# An antibody Fv against a Bradyrhizobium DUF3892 domain-containing protein

Target sequence: MAKRVRIRCINKTDRRSAHERIKNVGGLNSDGTRWKLSVKKTIRNLESREWEYYVEESGVTVEVIVATDGRHKYIKTTVDRIQPDNLLSLPEFP

Starting Fv, with its heavy (H:) and light (L:) chains each numbered sequentially: VH: EVQLVESGGGLVQPGGSLRLSCAASGLTFSKYAMSWVRQAPGKGLEWVSVFFPIGLTVNADSVKGRFTISRDNSKNTLYLQMNSLRAEDTAVYYCARHGINSAMDVWGQGTTVTVSS VL: DIQMTQSPSSLSASVGDRVTITCRASQSVGFSLNWYQQKPGKAPKLLIYAADTLESGVPSRFSGSGSGTDFTLTISSLQPEDFAIYYCQEYDVDTGRTTFGPGTKVDIK

Modelled complex:
């Protein structure tokens, strides 16, 4: 059974390519502690099928998936086109 | 700068009780999970108990029913009440703050508890 | 409960040597694995969190790798100040419990 984890925040880069725009994702565990993972580690977790990630806005959940631009892997939501815009709209880590 | 200072260690007989304190400066306790970690002489690190930001606590099985972790946010102080002490509880007791991914990024200097007849 | 092992239990090495320490969890912990250094008479010091991320202020000769059950701490060129005991630590987000490995002692030859 895959663990389902909500992404609540990100770190962005100055880059414009879809595979480069997100550095880290993170959130809050149910016990109140913080977690943070690089996009690379998040991709590894998604590909292991032991983990699932989602975002939530106004009661609507949207799954996070591994995507490719032909050469590079990155993450986006299932409703994003090429750019991971729904992840990019999340608050940044302080 | 963030500092943790433990106190309250000492010599106690088996079956006795002690209360350890961990005073913090440079941080707001309520935002962090805090743990007690102990180390018996010549031995490795053993996690004992955690107090989470939401107020949940978890104890290691070895101390369940005997030790109680608590926090006083107004005094920025973490406590460990240790009851029914045994010889195997003899150790240096560290207070540690959980950072990101529950990595313990701030540690105190430790306070020594000796349980002996 | 998650059981942690470390290998070797101790080693001796010369200044400048490459040192590798391994840590194994009894079940997958993903990237929830941290590394600590402890010098005699001192509290532990965080070196690496999330398997491979260096804590601020830690020298770049330290590196971590691995995921799931098998993890490695590497010191690329051992220095005299690296003589210490090294511990891995897993964190189980589902239970809130954590387990340290038994430690690896690194002595300078």
């Amino acid at each position: 059974m895959a663990k389902r984890v909500r992404i609540r925040c990100i770190n962005k880069t100055d880059r414009r390519s879809a595979h480069e725009r997100i550095k880290n994702v993170g959130g809050l565990n149910s016990d109140g502690t913080r977690w943070k993972l690089s996009v690379k580690k998040t991709i590894r977790n998604l590909e292991s099928r032991e983990w699932e990630y989602y975002v939530e806005e106004s009661g609507v959940t949207v799954e996070v998936i591994v995507a490719t631009d032909g050469r590079h892997k990155y993450i986006k939501t299932t409703v994003d086109r090429i750019q991971p815009d729904n992840l990019l709209s999340l608050p940044e880590f302080p | 700068e963030v500092q943790l200072v433990e106190s309250g260690g000492g010599l106690v007989q088996p079956g006795g009780s002690l209360r350890l304190s961990c005073a913090a400066s440079g941080l707001t306790f309520s935002k962090y999970a805090m743990s007690w970690v102990r180390q018996a002489p010549g031995k490795g690190l053993e996690w004992v108990s955690v107090f989470f930001p939401i107020g949940l606590t978890v104890n290691a099985d070895s101390v369940k029913g005997r030790f109680t972790i608590s926090r006083d946010n107004s005094k920025n102080t973490l406590y460990l009440q240790m009851n029914s002490l045994r010889a195997e509880d003899t150790a240096v007791y560290y207070c540690a703050r959980h950072g990101i991914n529950s990595a313990m990024d701030v540690w105190g200097q430790g306070t020594t508890v000796t349980v002996s007849s | 409960d998650i059981q942690m092992t470390q290998s070797p239990s101790s080693l001796s090495a010369s200044v400048g040597d490459r040192v590798t320490i391994t840590c194994r969890a009894s079940q997958s912990v993903g990237f929830s694995l941290n590394w600590y250094q402890q010098k005699p008479g001192k509290a532990p010091k965080l070196l690496i969190y999330a398997a491979d991320t260096l804590e601020s202020g830690v020298p770049s000769r330290f590196s971590g790798s691995g995921s799931g059950t098998d993890f490695t701490l590497t010191i690329s060129s051992l220095q005299p100040e690296d003589f210490a005991i090294y511990y891995c630590q897993e964190y189980d987000v589902d239970t809130g419990r954590t387990t340290f490995g038994p430690g690896t002692k690194v002595d300078i030859k």

All structures and binding effects here are computed rather than measured, so they may be mistaken.

## The light chain and the target helix

The first step, L:D92N in CDR-L3, leaves predicted affinity about the same. Neither side chain makes a lasting contact with the target, so the charge here seems to matter little. The parent sequence, meaning the best design so far, stays as it is.

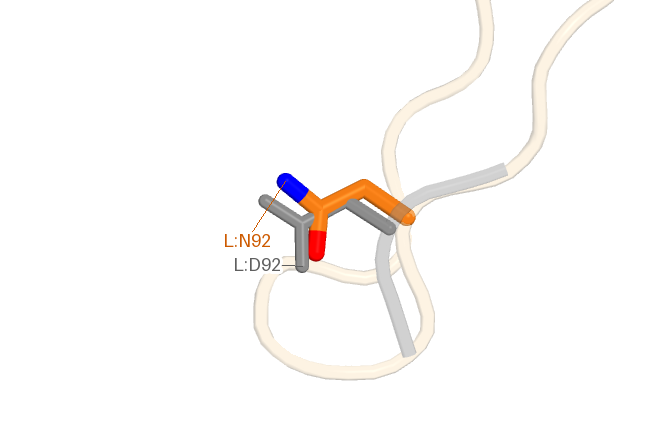
L:D92N, with no target residue near enough to draw; in the close-ups, old side chains are gray, new ones orange and target residues blue. These views use one predicted model apiece and draw its polar contacts as dashes; the description keeps to bonds found in a majority of the models.

Combining H:N101D, L:F31T and L:T53S is computed to be strongly unfavorable. In the parent, H:N101 of CDR-H3 hydrogen-bonds to the backbone of target strand residues R34 and K36 (target residues carry no prefix). L:F31 of CDR-L1 lies against K41, R44 and N45 on a helix, and L:T53 of CDR-L2 hydrogen-bonds to K41. The variant cannot be placed reliably on the target, and we cannot tell which mutation is responsible.

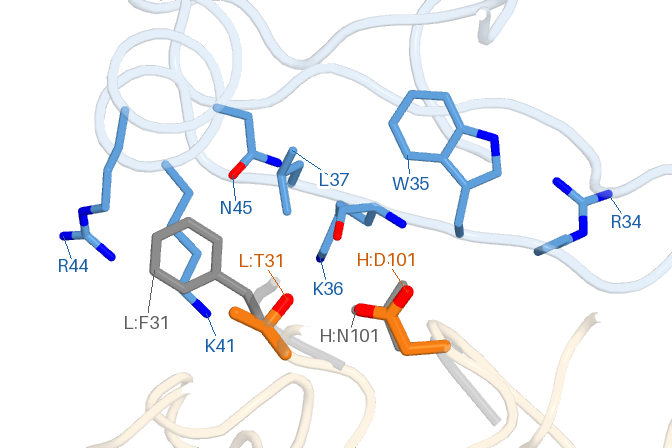
L:F31T and H:N101D, with target residues R34 to L37, K41, R44 and N45.

With L:F31Y alone, predicted affinity decreases. The tyrosine stays against K41 and R44 and adds a hydrogen bond to R44, but loses N45. In this setting, the new bond apparently does not make up for the altered seating of the ring, and phenylalanine stays.

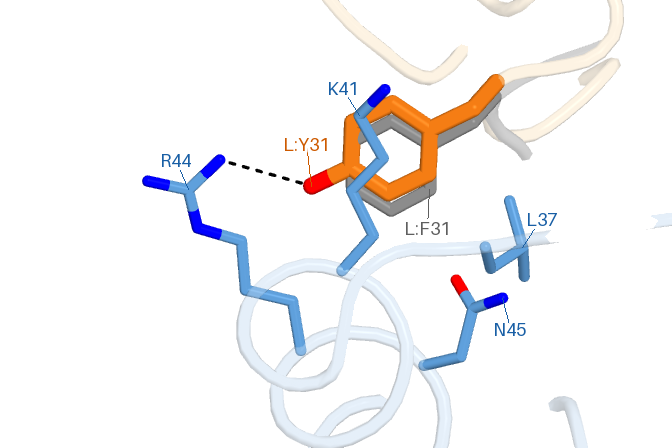
L:F31Y beside target L37, K41, R44 and N45.

The next step pairs H:P53T in CDR-H2 with L:T53D, and predicted affinity increases. The proline rested on G32, whereas the threonine only grazes D31 and G32. On the light chain, the hydrogen bond to K41 becomes a salt bridge, alongside the one L:D52 already makes. A second carboxylate at this lysine is a plausible source of the gain, though neither mutation is tested alone. Both enter the parent sequence.

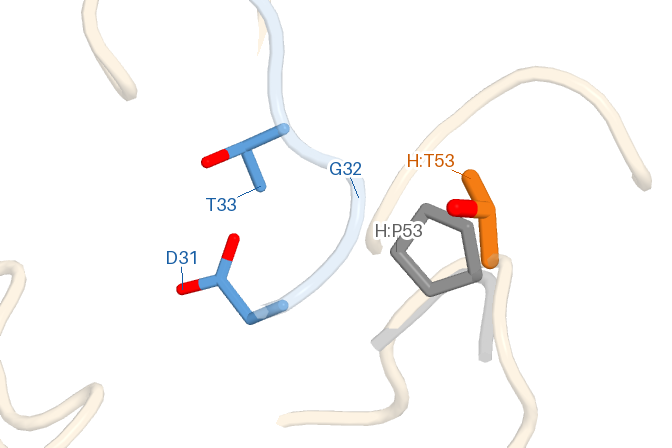
H:P53T near target D31, G32 and T33.

## The heavy chain along the D31 loop and the adjoining strand

H:I100L in CDR-H3 is computed to be roughly neutral. Isoleucine touches R34 in the current parent, and leucine reaches K36 as well. Either can presumably lie along the aliphatic stems of these basic residues, and the mutation is not kept.

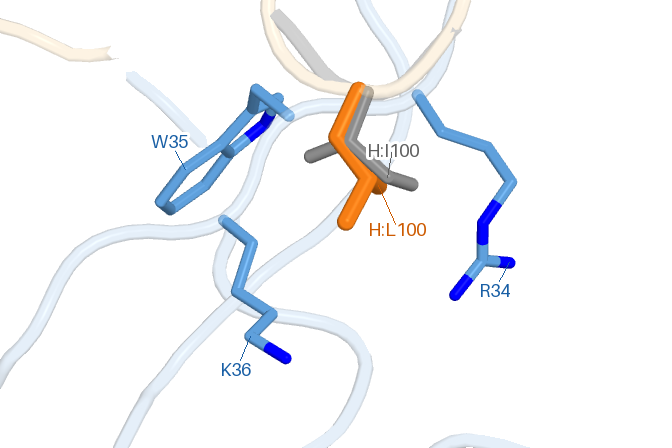
H:I100L against target R34, W35 and K36.

Predicted affinity decreases when H:T53Y is made together with L:V93T. The tyrosine settles against G32, while the threonine in CDR-L3 keeps valine's contact with N29 and adds a hydrogen bond to K3. These apparent gains do not explain the result, and the pair is dropped.

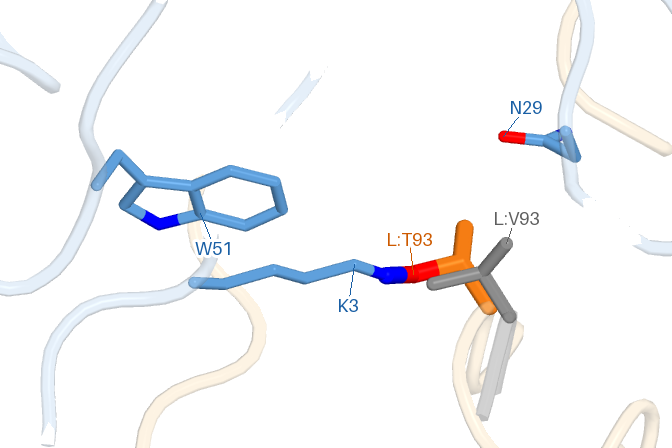
L:V93T among target K3, N29 and W51.

H:I54P with H:N101D is computed to be very unfavorable, and the complex no longer has a dependable arrangement. In the parent, H:I54 covers D31, while H:N101 touches W35 besides bonding to the strand backbone. Proline could distort CDR-H2, and aspartate lacks the side-chain hydrogen-bond donor of asparagine, so either could be at fault.

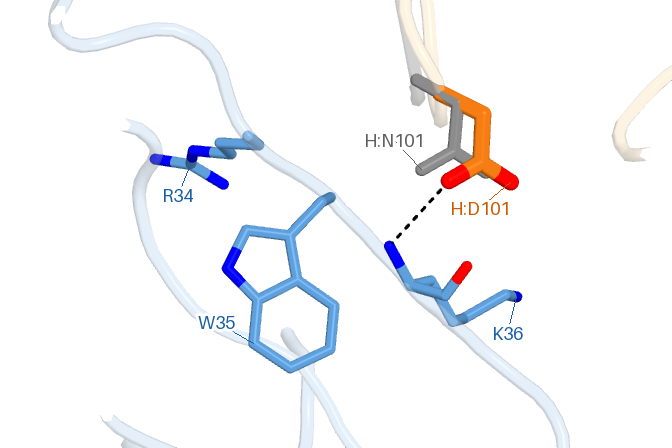
H:N101D beside target R34, W35 and K36.

For H:F52S plus H:I100Q, predicted affinity falls. The phenylalanine in CDR-H2 spanned D31 and T33, but serine reaches only D31, and glutamine trades the contact with R34 for one with K36. The Fv shifts on the target: H:A33 meets D31, and H:T53 touches G32 and forms a backbone hydrogen bond with D31, while H:I54 loses D31. The new contacts probably fail to replace the lost hydrophobic cover, and the parent is unchanged.

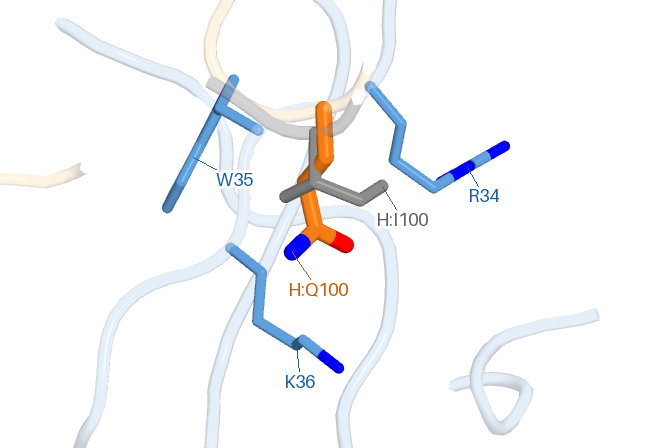
H:I100Q with target R34, W35 and K36.

Two CDR-H2 mutations, H:T53L and H:L56N, bring a large decrease in predicted affinity. The new leucine lies on G32 and bonds backbone to backbone with D31, while the asparagine gives up the faint contact H:L56 had with D31. Nearby, H:F52 exchanges T33 for S30, H:I54 leaves D31, H:A33 meets it, and H:S102 hydrogen-bonds to N29. As in the previous step, drawing position H:53 onto the loop coincides with losing the H:F52–T33 and H:I54–D31 contacts, which seems a poor trade.

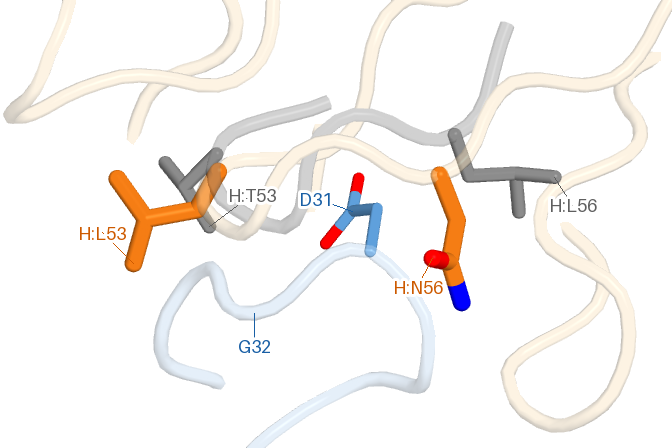
H:T53L and H:L56N near target D31 and G32.

H:I54V makes no appreciable difference to predicted affinity. Valine still rests on D31, suggesting that isoleucine's extra carbon is dispensable. The parent keeps isoleucine.

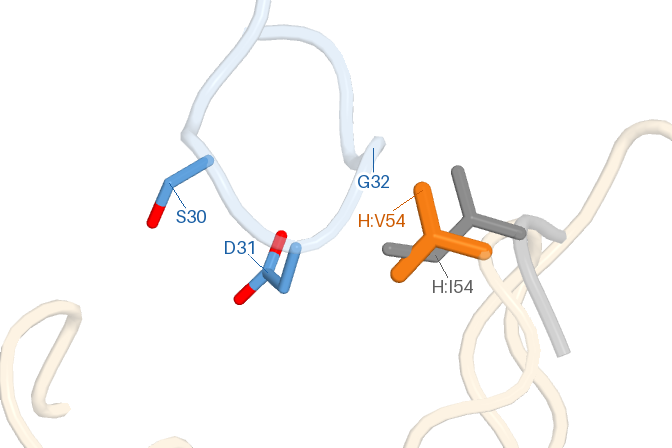
H:I54V at target S30, D31 and G32.

## The strand, the helix and the E50 loop

Together, H:T53S, H:I54S and L:F31H are computed to be highly unfavorable. No trustworthy model of the complex emerges, so the new contacts are unknown. H:T53 had only brushed the target, but the other two mutations put polar side chains where nonpolar ones covered D31 and the helix, which may weaken both patches at once.

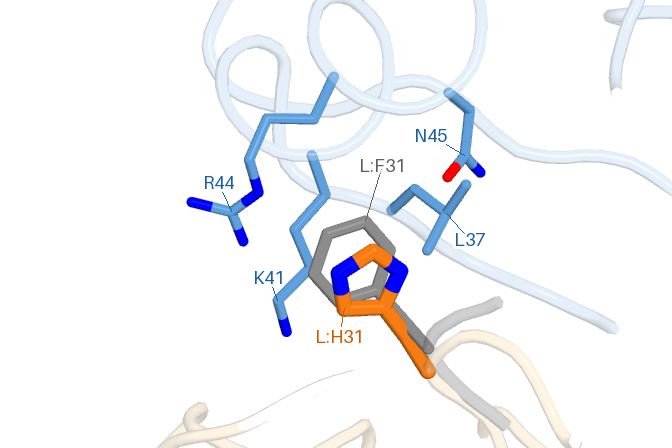
L:F31H facing target L37, K41, R44 and N45.

Predicted affinity drops sharply with H:N101E and L:F31G, and the binding geometry is again uncertain. Glycine removes the ring that lay across K41, R44 and N45. Glutamate is longer than asparagine, and its side chain cannot donate a hydrogen bond to the strand. The basic residues nearby might seem to invite an acid, but H:N101 bonds to their backbone rather than their charged ends.

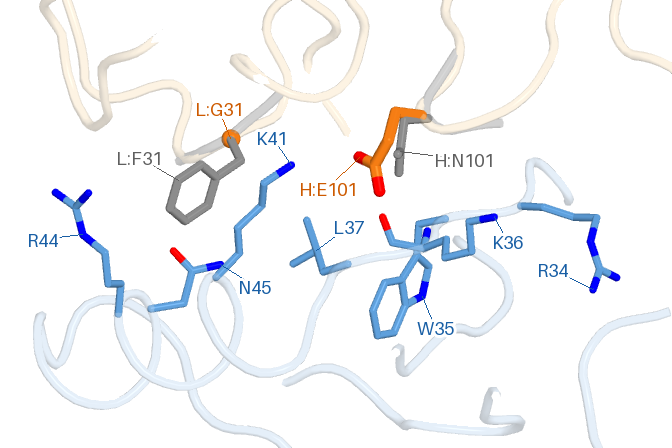
H:N101E and L:F31G laid onto the parent's pose, with target R34 to L37, K41, R44 and N45.

L:S28G in CDR-L1 is computed to be about neutral. It removes the serine's hydrogen bond to E50, in a target loop, so that bond probably contributes little, as is common for polar contacts that compete with water. Serine remains in the parent.

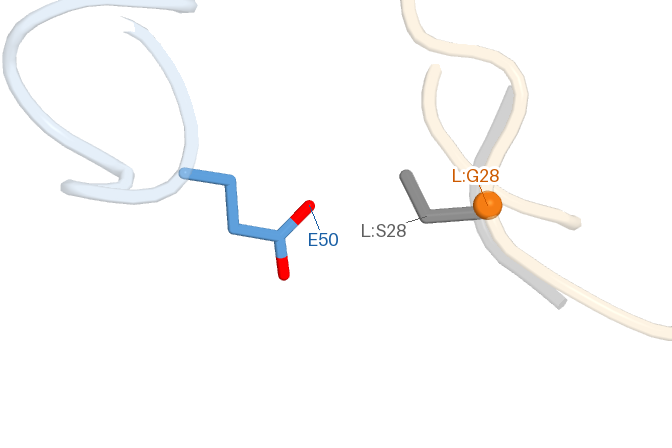
L:S28G next to target E50.

## CDR-H3 and the light chain around T33 and the helix

With H:S102F, predicted affinity increases. Serine hardly reached T33 and R34, whereas phenylalanine sits against T33, and nearby H:I100 gains contact with W35. The ring likely fills spare room over the threonine and helps seat CDR-H3 along the strand. This single mutation is carried forward.

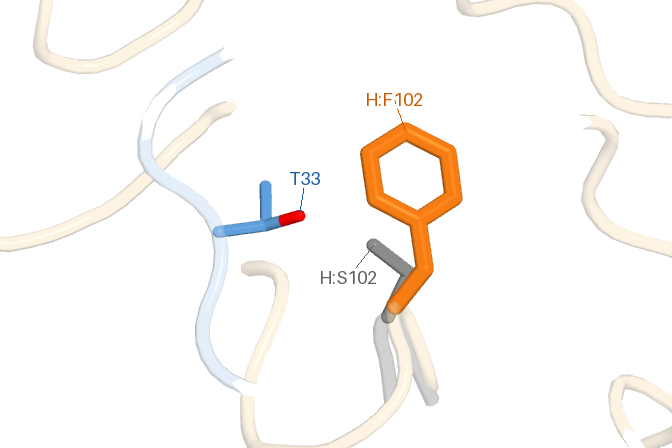
H:S102F beside target T33.

The combination of H:I100L, H:A103K and L:V93A is computed to be favorable. Locally, little changes: leucine covers R34, W35 and K36 as isoleucine did, alanine keeps the contact with N29, and H:103 has no lasting target contact before or after. Elsewhere, H:L56 closes onto D31, and L:Y91 gains a hydrogen bond to N29 and a contact with T33. The benefit may therefore be an indirect improvement in fit. H:I100L was neutral in an earlier parent, and no single mutation can be credited here. All three join the parent sequence.

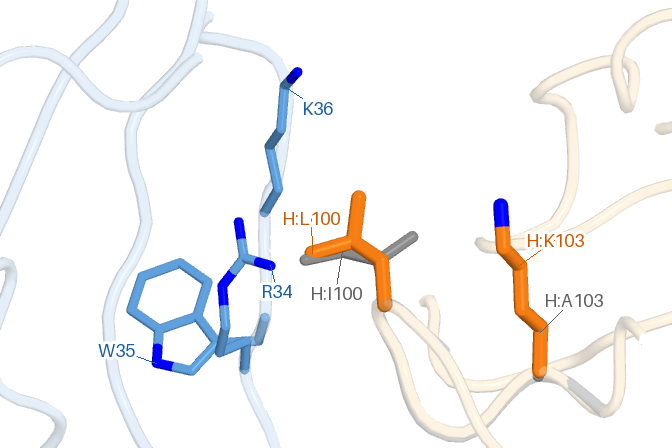
H:I100L and H:A103K, with target R34, W35 and K36.

H:N101Y with L:F31Q lowers predicted affinity greatly, leaving no credible placement for the Fv. Tyrosine puts a bulky ring where asparagine bonded closely to the strand. Glutamine replaces a ring that by now touches L37 as well as K41, R44 and N45. Either could be disruptive, and neither is kept.

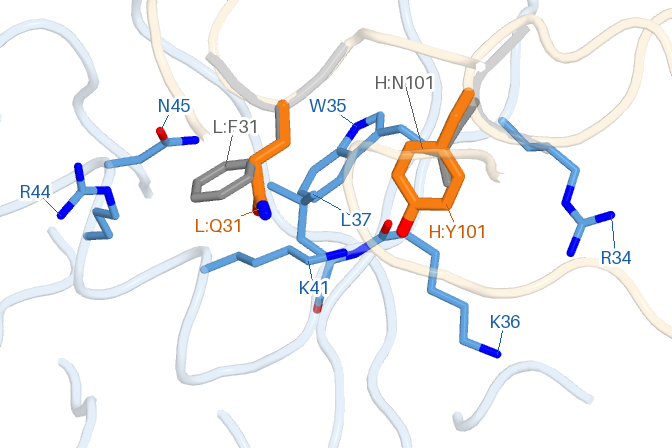
H:N101Y and L:F31Q laid onto the parent's pose, with target R34 to L37, K41, R44 and N45.

Returning to L:F31Y on this parent, predicted affinity is essentially unchanged. Tyrosine now preserves the contacts with L37, K41, R44 and N45, whereas earlier it lost N45. The hydroxyl seems tolerable when the ring keeps its full footprint, but it offers no gain, so phenylalanine stays.

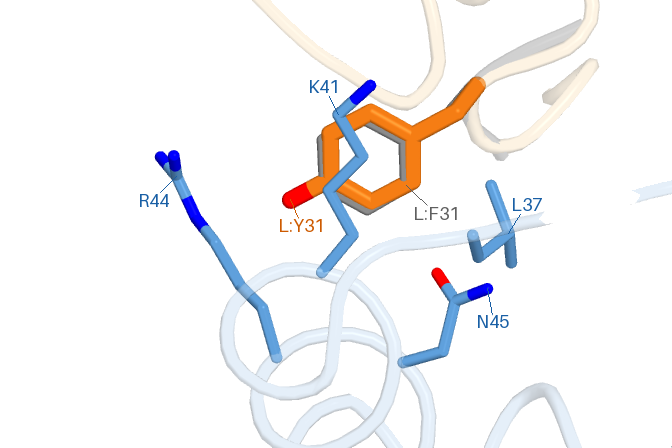
L:F31Y against target L37, K41, R44 and N45.

## The resulting interface

The best design carries H:P53T, H:I100L, H:S102F, H:A103K, L:T53D and L:V93A. Its interface is modelled with confidence, and its predicted affinity is far higher than that of the starting Fv.

Final sequence: VH: EVQLVESGGGLVQPGGSLRLSCAASGLTFSKYAMSWVRQAPGKGLEWVSVFFTIGLTVNADSVKGRFTISRDNSKNTLYLQMNSLRAEDTAVYYCARHGLNFKMDVWGQGTTVTVSS VL: DIQMTQSPSSLSASVGDRVTITCRASQSVGFSLNWYQQKPGKAPKLLIYAADDLESGVPSRFSGSGSGTDFTLTISSLQPEDFAIYYCQEYDADTGRTTFGPGTKVDIK

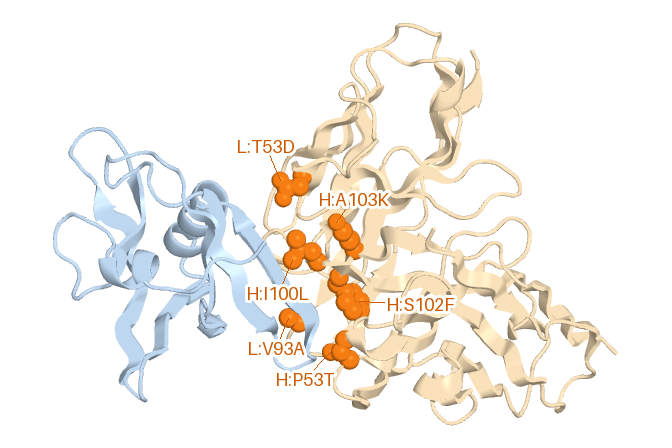
The whole final complex, with the target pale blue, the binder pale orange and side chains that differ from the start as orange spheres.

Along the target's D31 loop and the strand that follows, the predictions favor hydrophobic cover: H:F52, H:I54 and H:L56 around D31, an aromatic ring at H:102 over T33, and leucine or isoleucine at H:100 across R34 to K36. Valine also serves at H:54. Between the hydrophobic residues of CDR-H3, H:N101 pairs with the strand backbone. Every replacement there fared very badly, though always alongside other mutations.

At the helix, the predictions favor phenylalanine at L:31, with tyrosine at best its equal, and acidic residues at L:52 and L:53 for K41. Framework residue L:S67 adds a hydrogen bond to R44. In CDR-L3, L:Y91 hydrogen-bonds to N29, D31 and T33, and L:D94 forms a salt bridge with K3, though neither position was varied. L:92 and L:28 appear tolerant.

The predictions disfavor combinations that put small or polar residues at L:31, H:52 or H:54, or bulky ones at H:53. An added hydrogen bond is no assurance of higher predicted affinity, particularly when nonpolar contact is given up for it.